Student: The target is a DUF4304 domain-containing protein.

Target sequence: MNAKEKLLQKLSSLDSSGGIHRIHTALADAGFKYKGPANSQTLLYYFRSGGQEIGIAAIRGSPAVLSFPASFWRGRSSLGAALSKASCFYIEPEDCVSSSQYSAGQLRITTSSIEILLSIINEIIVPEAQEAGAQAWAN

Starting binder: SAEAIRELAQFLRDAEEHGADAAEVRILLREGTREMSAGELFDFVAAFGIPHDEDEEDEEYDAKAARILEALKVVKEEYEDDLEELLREVRRQ

Here is the predicted structure of the unmutated complex.
């Protein structure tokens, strides 16, 4: 088992909601690659376009969150609208780790948030990634 | 150590060229020490800054990532709160 698989197993084991596993499955089924060294707490999901990795989502543990890398999402209004609808799952400032300043947003992964998060993946992340680069789906 | 600095400089050059969040890694290294724990900084760099080259097997990536993270750990211990000095040394490489 390689490092990213060990990390996914670790994060999933700490997540009593089962949401990390479901979000991973949705992103992987959509064709995104993922990476994360075993001694970290973050899985980055990405596609390749023009020789670049383009990170579109990340899963962090403790607490379980789905975050949206600012480098891709800055200036994409579709995510802003979705985050506004999901504001009840927003992480309070005290609960935001400092890495949140490098994301366009972080939403807690819980039993009550998971359906919203899956809809963001299927209705926002996948279409935006397809528009940004067809190469992600050919790899 | 000079070896760790060279490793970090090579990592930043690779990340700027191929990484998902290279610019954010550099900003983080400049500004993040006040607001992040060492573990948070380490996790952010590990997740966003280490490129997985297209023809690179997962085992090769894992070995590269472990090497970079060890170098970053060594450098962080040597430069504690003097991030500007670290960045000057990195740029010199």
């Amino acid at each position: 088992m390689n490092a990213k698989e060990k990390l996914l197993q670790k994060l999933s084991s700490l997540d009593s909601s089962g949401g990390i596993h479901r979000i991973h499955t949705a992103l992987a089924d959509a064709g995104f690659k993922y990476k994360g060294p075993a001694n970290s707490q973050t899985l980055l999901y990405y596609f390749r376009s023009g020789g670049q990795e383009i990170g579109i989502a990340a899963i962090r543990g403790s607490p379980a969150v789905l975050s949206f890398p600012a480098s891709f999402w800055r200036g994409r209004s579709s995510l802003g609208a979705a985050l506004s609808k999901a504001s009840c799952f927003y992480i309070e400032p005290e609960d935001c780790v400092s890495s949140s300043q490098y994301s366009a947003g972080q939403l807690r992964i819980t039993t009550s948030s998971i359906e919203i998060l899956l809809s963001i993946i299927n209705e926002i992340i996948v279409p935006e990634a397809q528009e940004a680069g067809a190469q992600a789906w050919a790899n | 150590s000079a070896e760790a600095i060279r490793e970090l400089a090579q990592f930043l050059r690779d990340a700027e060229e191929h990484g998902a969040d290279a610019a954010e890694v550099r900003i983080l290294l400049r500004e993040g020490t006040r607001e992040m724990s060492a573990g948070e900084l380490f996790d952010f760099v590990a997740a966003f800054g280490i490129p997985h080259d297209e023809d690179e097997e997962d085992e090769e990536y894992d070995a590269k990532a472990a090497r970079i993270l060890e170098a970053l750990k060594v450098v962080k211990e040597e430069y504690e709160d003097d991030l500007e000095e670290l960045l000057r040394e990195v740029r010199r490489q």

Tutor: Every structure and outcome here reflects a computed prediction, not a lab measurement.

Student: The first trial swaps two binder residues, E24R/L69P, neither with reliable contacts beforehand. Is predicted binding weaker or stronger?

Tutor: Weaker. Neither design docks convincingly, so contacts cannot explain it, though proline may disrupt binder helix 4.

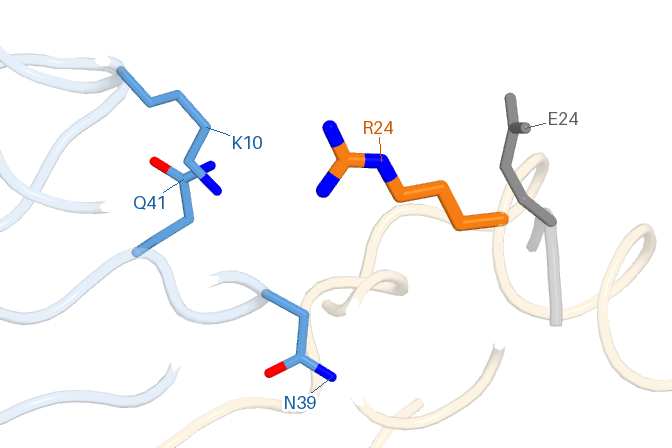
E24R near target K10, N39 and Q41, with the old side chain overlaid in gray, the new one orange and target residues blue. Only one of the repeated predictions is pictured each time, with dashes for its possible hydrogen bonds; the text follows the consensus of the predictions, so the two can differ.

Student: Does E17L/F42V, in helices 1 and 3 and also without established contacts, bring stronger binding than the start?

Tutor: No, predicted binding weakens. The binder still has no dependable placement, leaving the cause unclear.

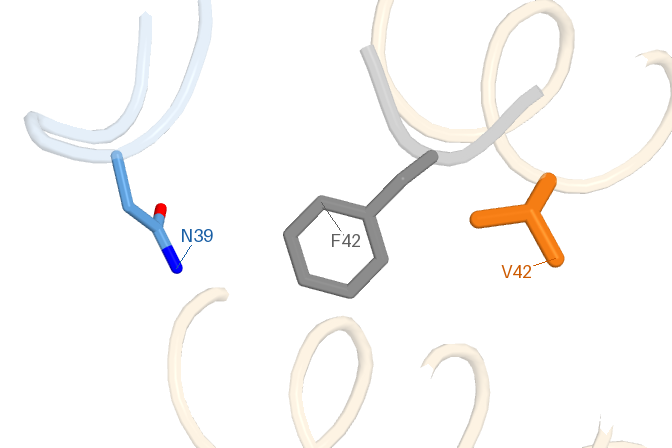
F42V near target N39.

Student: Would it bind better or worse after E24Q/F44E, in helices 2 and 3, again with no known partners?

Tutor: Far better, by prediction, so this becomes the baseline for further swaps. Binder Q24 rests against target P69 and S71, hydrogen-bonding to S71 and the backbones of A70, S71 and Y102. Binder E44 hydrogen-bonds to target T42. A neutral amide and an acid plausibly suit these patches, but neither swap is isolated.

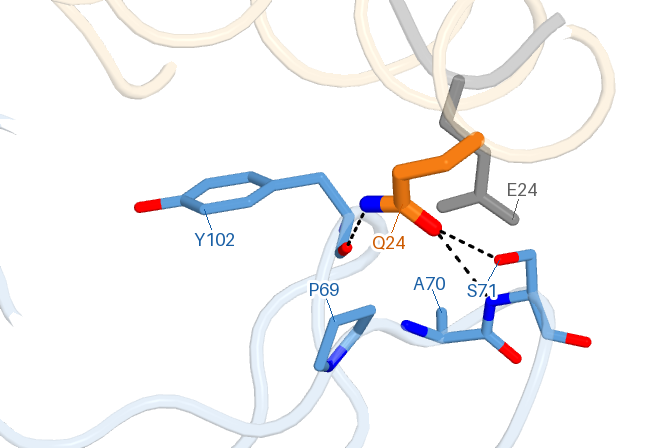
E24Q with target P69, A70, S71 and Y102.

Student: Binder E35 contacts target S100 and Y102, and binder L69 touches target P37. Weaker or stronger with E35R/L69Y?

Tutor: Weaker, as modelled. The binder shifts, with its R35 on target V97 and its Y69 on target N39. Reversing the charge may dislodge helix 2.

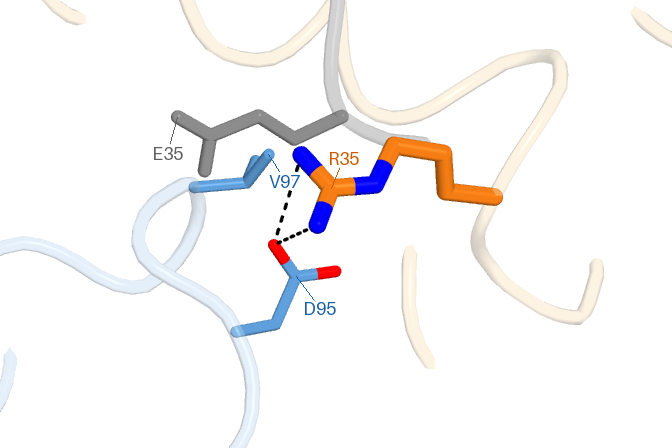
E35R near target D95 and V97.

Student: Binder R34 grazes target Q101, and binder E54 lies against target R48. Does R34E/E54D strengthen binding?

Tutor: No, predicted binding roughly matches the baseline, which stays. Binder D54 gains a salt bridge to target R48, while binder E34 has no lasting contact. The bridge may add little or be offset.

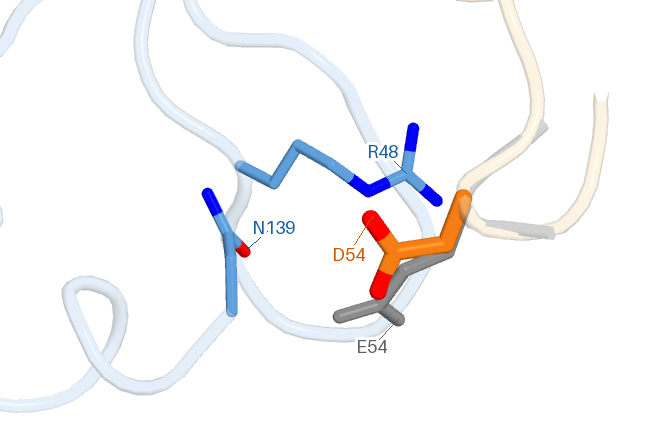
E54D with target R48 and N139.

Student: Binder H52 hydrogen-bonds through its backbone to target R48 and E53, and binder D62 bonds to target A3's backbone. Better or worse after H52Y/D62L?

Tutor: Far worse in the prediction, with no reliable docking. Leucine cannot make aspartate's hydrogen bond, though the larger tyrosine could also disturb its loop.

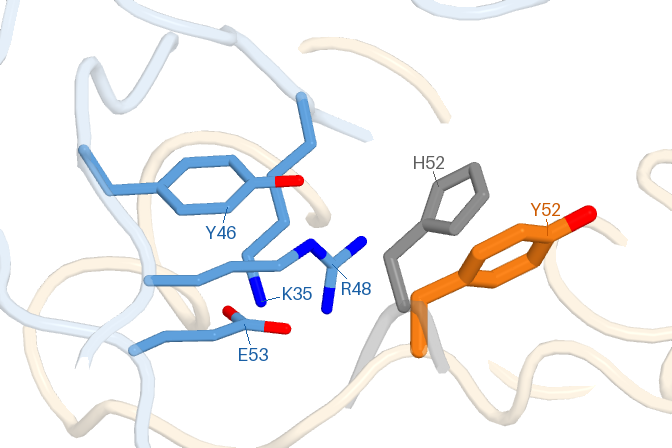
H52Y overlaid on the baseline pose, near target K35, Y46, R48 and E53.

Student: Binder E44 bonds to target T42, while binder V90 has no regular partner. Weaker or stronger with E44F/V90L?

Tutor: Much weaker, computationally, and the placement becomes uncertain. Phenylalanine cannot hydrogen-bond to threonine, which may contribute.

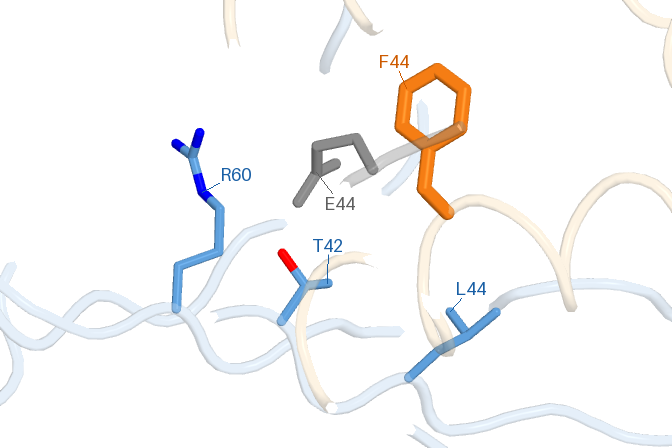
E44F overlaid on the baseline pose, near target T42, L44 and R60.

Student: Q24M/D62S replaces the binder's hydrogen-bonding partners for the target's S71 patch and A3. Does it strengthen binding?

Tutor: No, expected binding is similar, and the baseline stays. Binder M24 nestles against target P69, S71 and Y102, while binder S62 brushes target N39. That packing, plus a new salt bridge from binder E54 to target K4, may compensate for the lost hydrogen bonds.

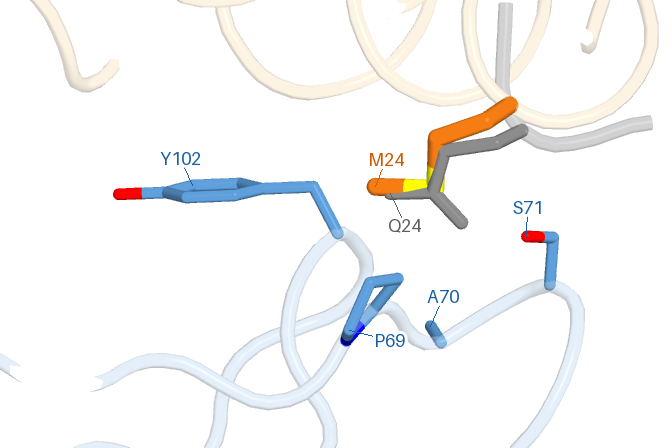
Q24M with target P69, A70, S71 and Y102.

Student: Binder Q24 and I27 both contact target A70, S71 and Y102. Better or worse after Q24E/I27V?

Tutor: Far worse, the prediction says. The binder moves, its E24 pairing with target R74 and its V27 only skimming target Q101 and Y102. Unlike glutamine or methionine, glutamate brings a charge that may suit the original site poorly, and valine offers less packing surface.

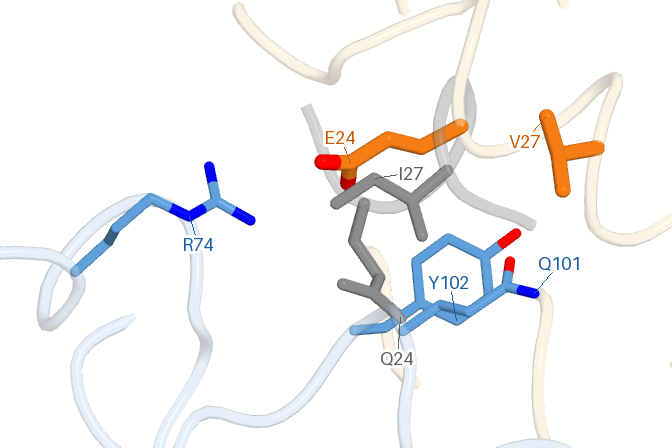
Q24E/I27V with target R74, Q101 and Y102.

Student: Binder E35 hydrogen-bonds to target S100, and binder D62 to target A3. Weaker or stronger with E35H/D62S?

Tutor: Predicted binding is much weaker. In a shifted pose, binder H35 has no stable partner, and binder S62's backbone bonds to target N39. Since D62S is tolerated alongside Q24M, suspicion falls on losing E35.

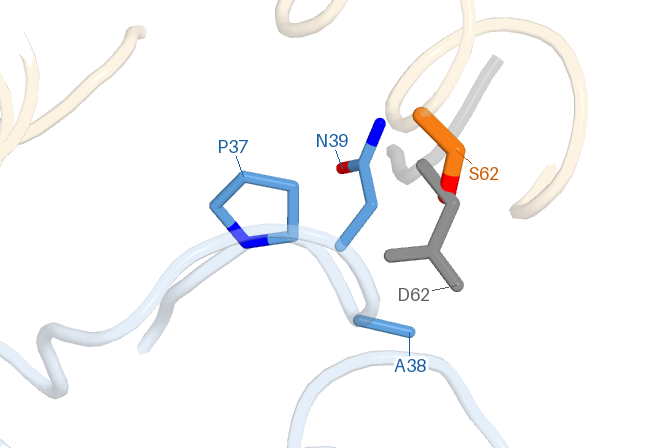
D62S near target P37, A38 and N39.

Student: Binder F48 sits against target L44 and P69, and binder D62 against target A3. Does F48M/D62L strengthen binding?

Tutor: No, modelled binding weakens sharply, and no trustworthy pose remains. Methionine may cover that hydrophobic patch less well than a ring, but D62L could equally be responsible.

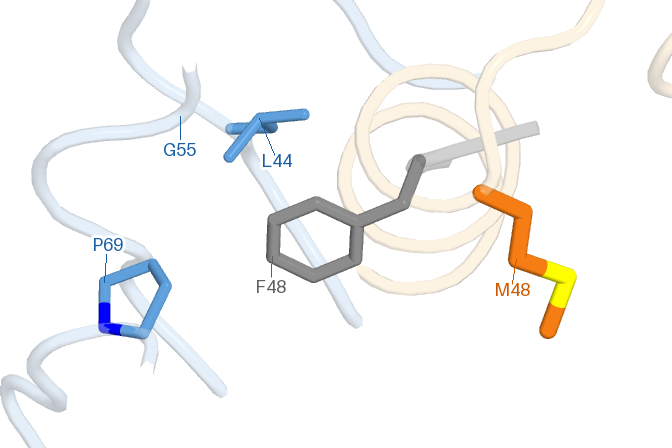
F48M overlaid on the baseline pose, near target L44, G55 and P69.

Student: Binder loop residues A20 and D21 bond to the backbones of target E53 and G55, respectively. Better or worse after A20S/D21F?

Tutor: Far worse, as computed. Both positions disengage, and the displaced binder loses contacts at its Q24 too. Phenylalanine cannot replace aspartate's hydrogen bond, which probably helps hold the loop against the target strand.

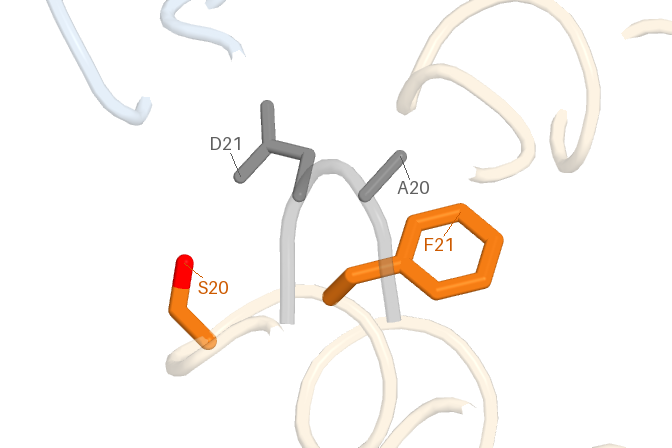
A20S/D21F, with no target residue close enough to draw.

Student: Binder E31 touches target Q101, and binder D62 bonds to target A3. Weaker or stronger with E31Q/D62I?

Tutor: Much weaker by prediction, without a credible pose. Isoleucine echoes leucine here, suggesting position 62 dislikes hydrophobic side chains, although each comes with another swap.

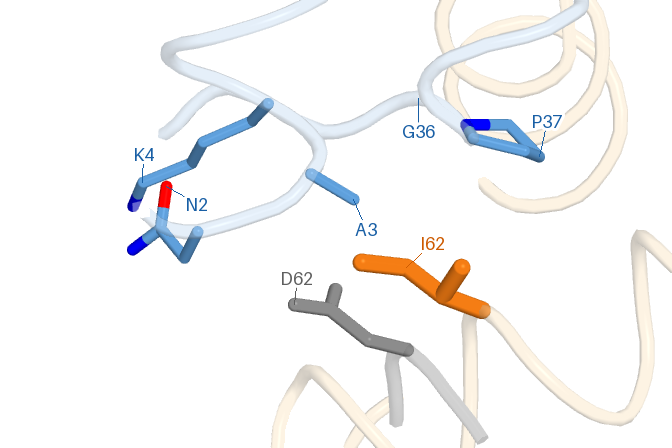
D62I overlaid on the baseline pose, near target N2, A3, K4, G36 and P37.

Student: Binder I27 lies against target A70, S71 and Y102, and binder E31 against target Q101. Does I27Y/E31T strengthen binding?

Tutor: No, expected binding falls steeply. The pose changes, putting binder Y27 on target Q101 and Y102 and leaving binder T31 unengaged. Tyrosine may be too bulky for isoleucine's place.

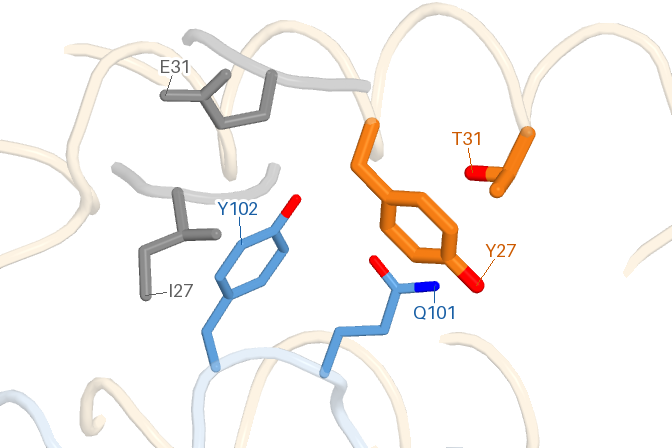
I27Y/E31T with target Q101 and Y102.

Student: Binder E44 bonds to target T42, while binder G49 makes no consistent contact. Better or worse after E44F/G49I?

Tutor: Far worse, as modelled. Binder F44 meets target Y102, and binder A20 and Q24 lose contacts. This again suggests position 44 favors a polar group, though isoleucine could also crowd the end of helix 3.

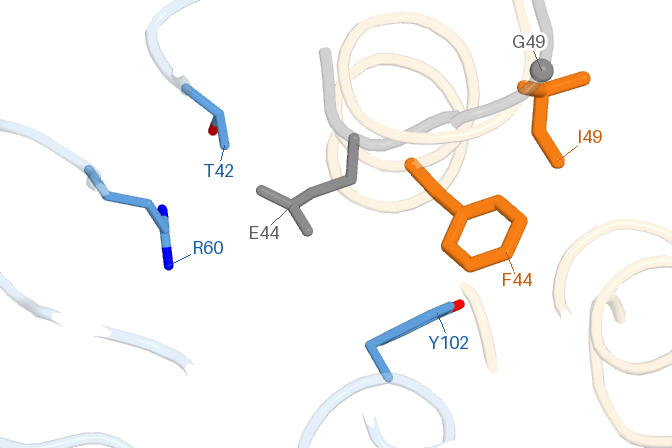
E44F/G49I with target T42, R60 and Y102.

Student: In helix 4, binder L69 touches target P37, and binder K76 has no regular partner. Weaker or stronger with L69Y/K76F?

Tutor: Stronger in the prediction, so both swaps join the baseline. Binder Y69 spans target P37, N39 and S40 and hydrogen-bonds to N39's backbone, while binder E44 now meets target R60. Tyrosine's ring and hydroxyl plausibly suit that loop. Still, L69Y fares worse when paired with E35R, and binder F76, though unengaged, may help indirectly.

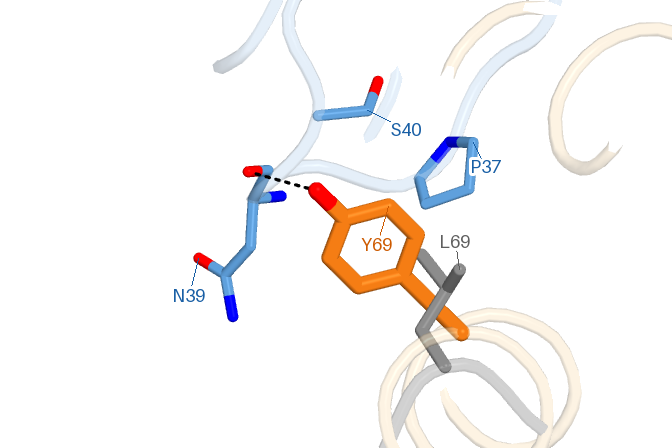
L69Y with target P37, N39 and S40.

Student: Binder L28 touches target Y102, and binder I50's backbone bonds to target K35. Does L28M/I50L bring stronger binding than the new baseline?

Tutor: No, predicted binding weakens greatly. Both contacts persist, so they do not explain it. Binder F48 loses target A58, perhaps reflecting subtle repacking.

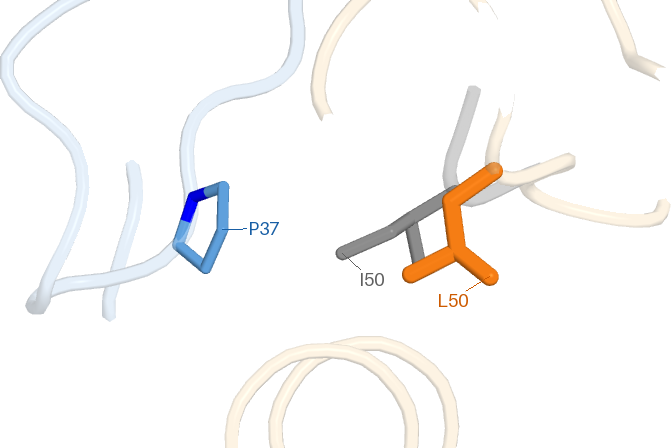
I50L near target P37.

Student: Binder E35 rests on target S100 and Y102, and binder H52's backbone bonds to target R48 and E53. Better or worse after E35R/H52F?

Tutor: Far worse, by prediction, with no settled placement. Every replacement at either position accompanies a decline, so both may matter, with histidine perhaps shaping its loop.

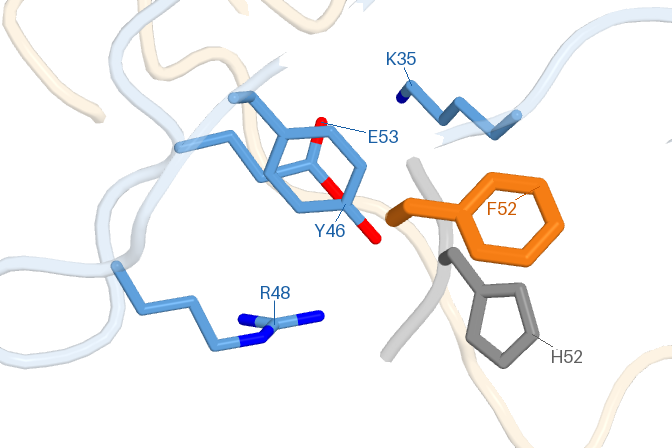
H52F overlaid on the baseline pose, near target K35, Y46, R48 and E53.

Student: Which design is best overall?

Tutor: The one carrying E24Q/F44E/L69Y/K76F, which has a confidently modelled interface and is predicted to bind far better than the start.

Final binder: SAEAIRELAQFLRDAEEHGADAAQVRILLREGTREMSAGELFDEVAAFGIPHDEDEEDEEYDAKAARIYEALKVVFEEYEDDLEELLREVRRQ

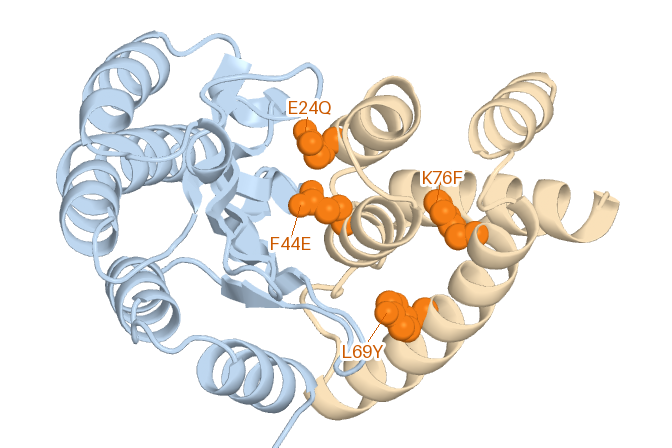
The final complex, with the target pale blue, the binder pale orange and changed side chains as orange spheres.

Student: What does this target want from a binder?

Tutor: The predictions favor a neutral side chain at binder position 24, glutamine or possibly methionine, against target P69, S71 and Y102, with binder I27, L28, E31 and E35 packing nearby. They favor an acid at 44 for a salt bridge to target R60, phenylalanine at 48 over target L44, A58 and P69, and tyrosine at 69 along the target's P37 loop. Binder D21 and D62 supply small polar groups that bond to the target backbone, while the backbones of binder G19 and H52 engage target E53.

The predictions disfavor charge at binder position 24, aromatic rings at 21, 27 or 44, hydrophobic side chains at 62, and replacing binder E35 or H52. Even the conservative L28M/I50L is costly. Because the swaps come in pairs, each single-position preference remains an inference.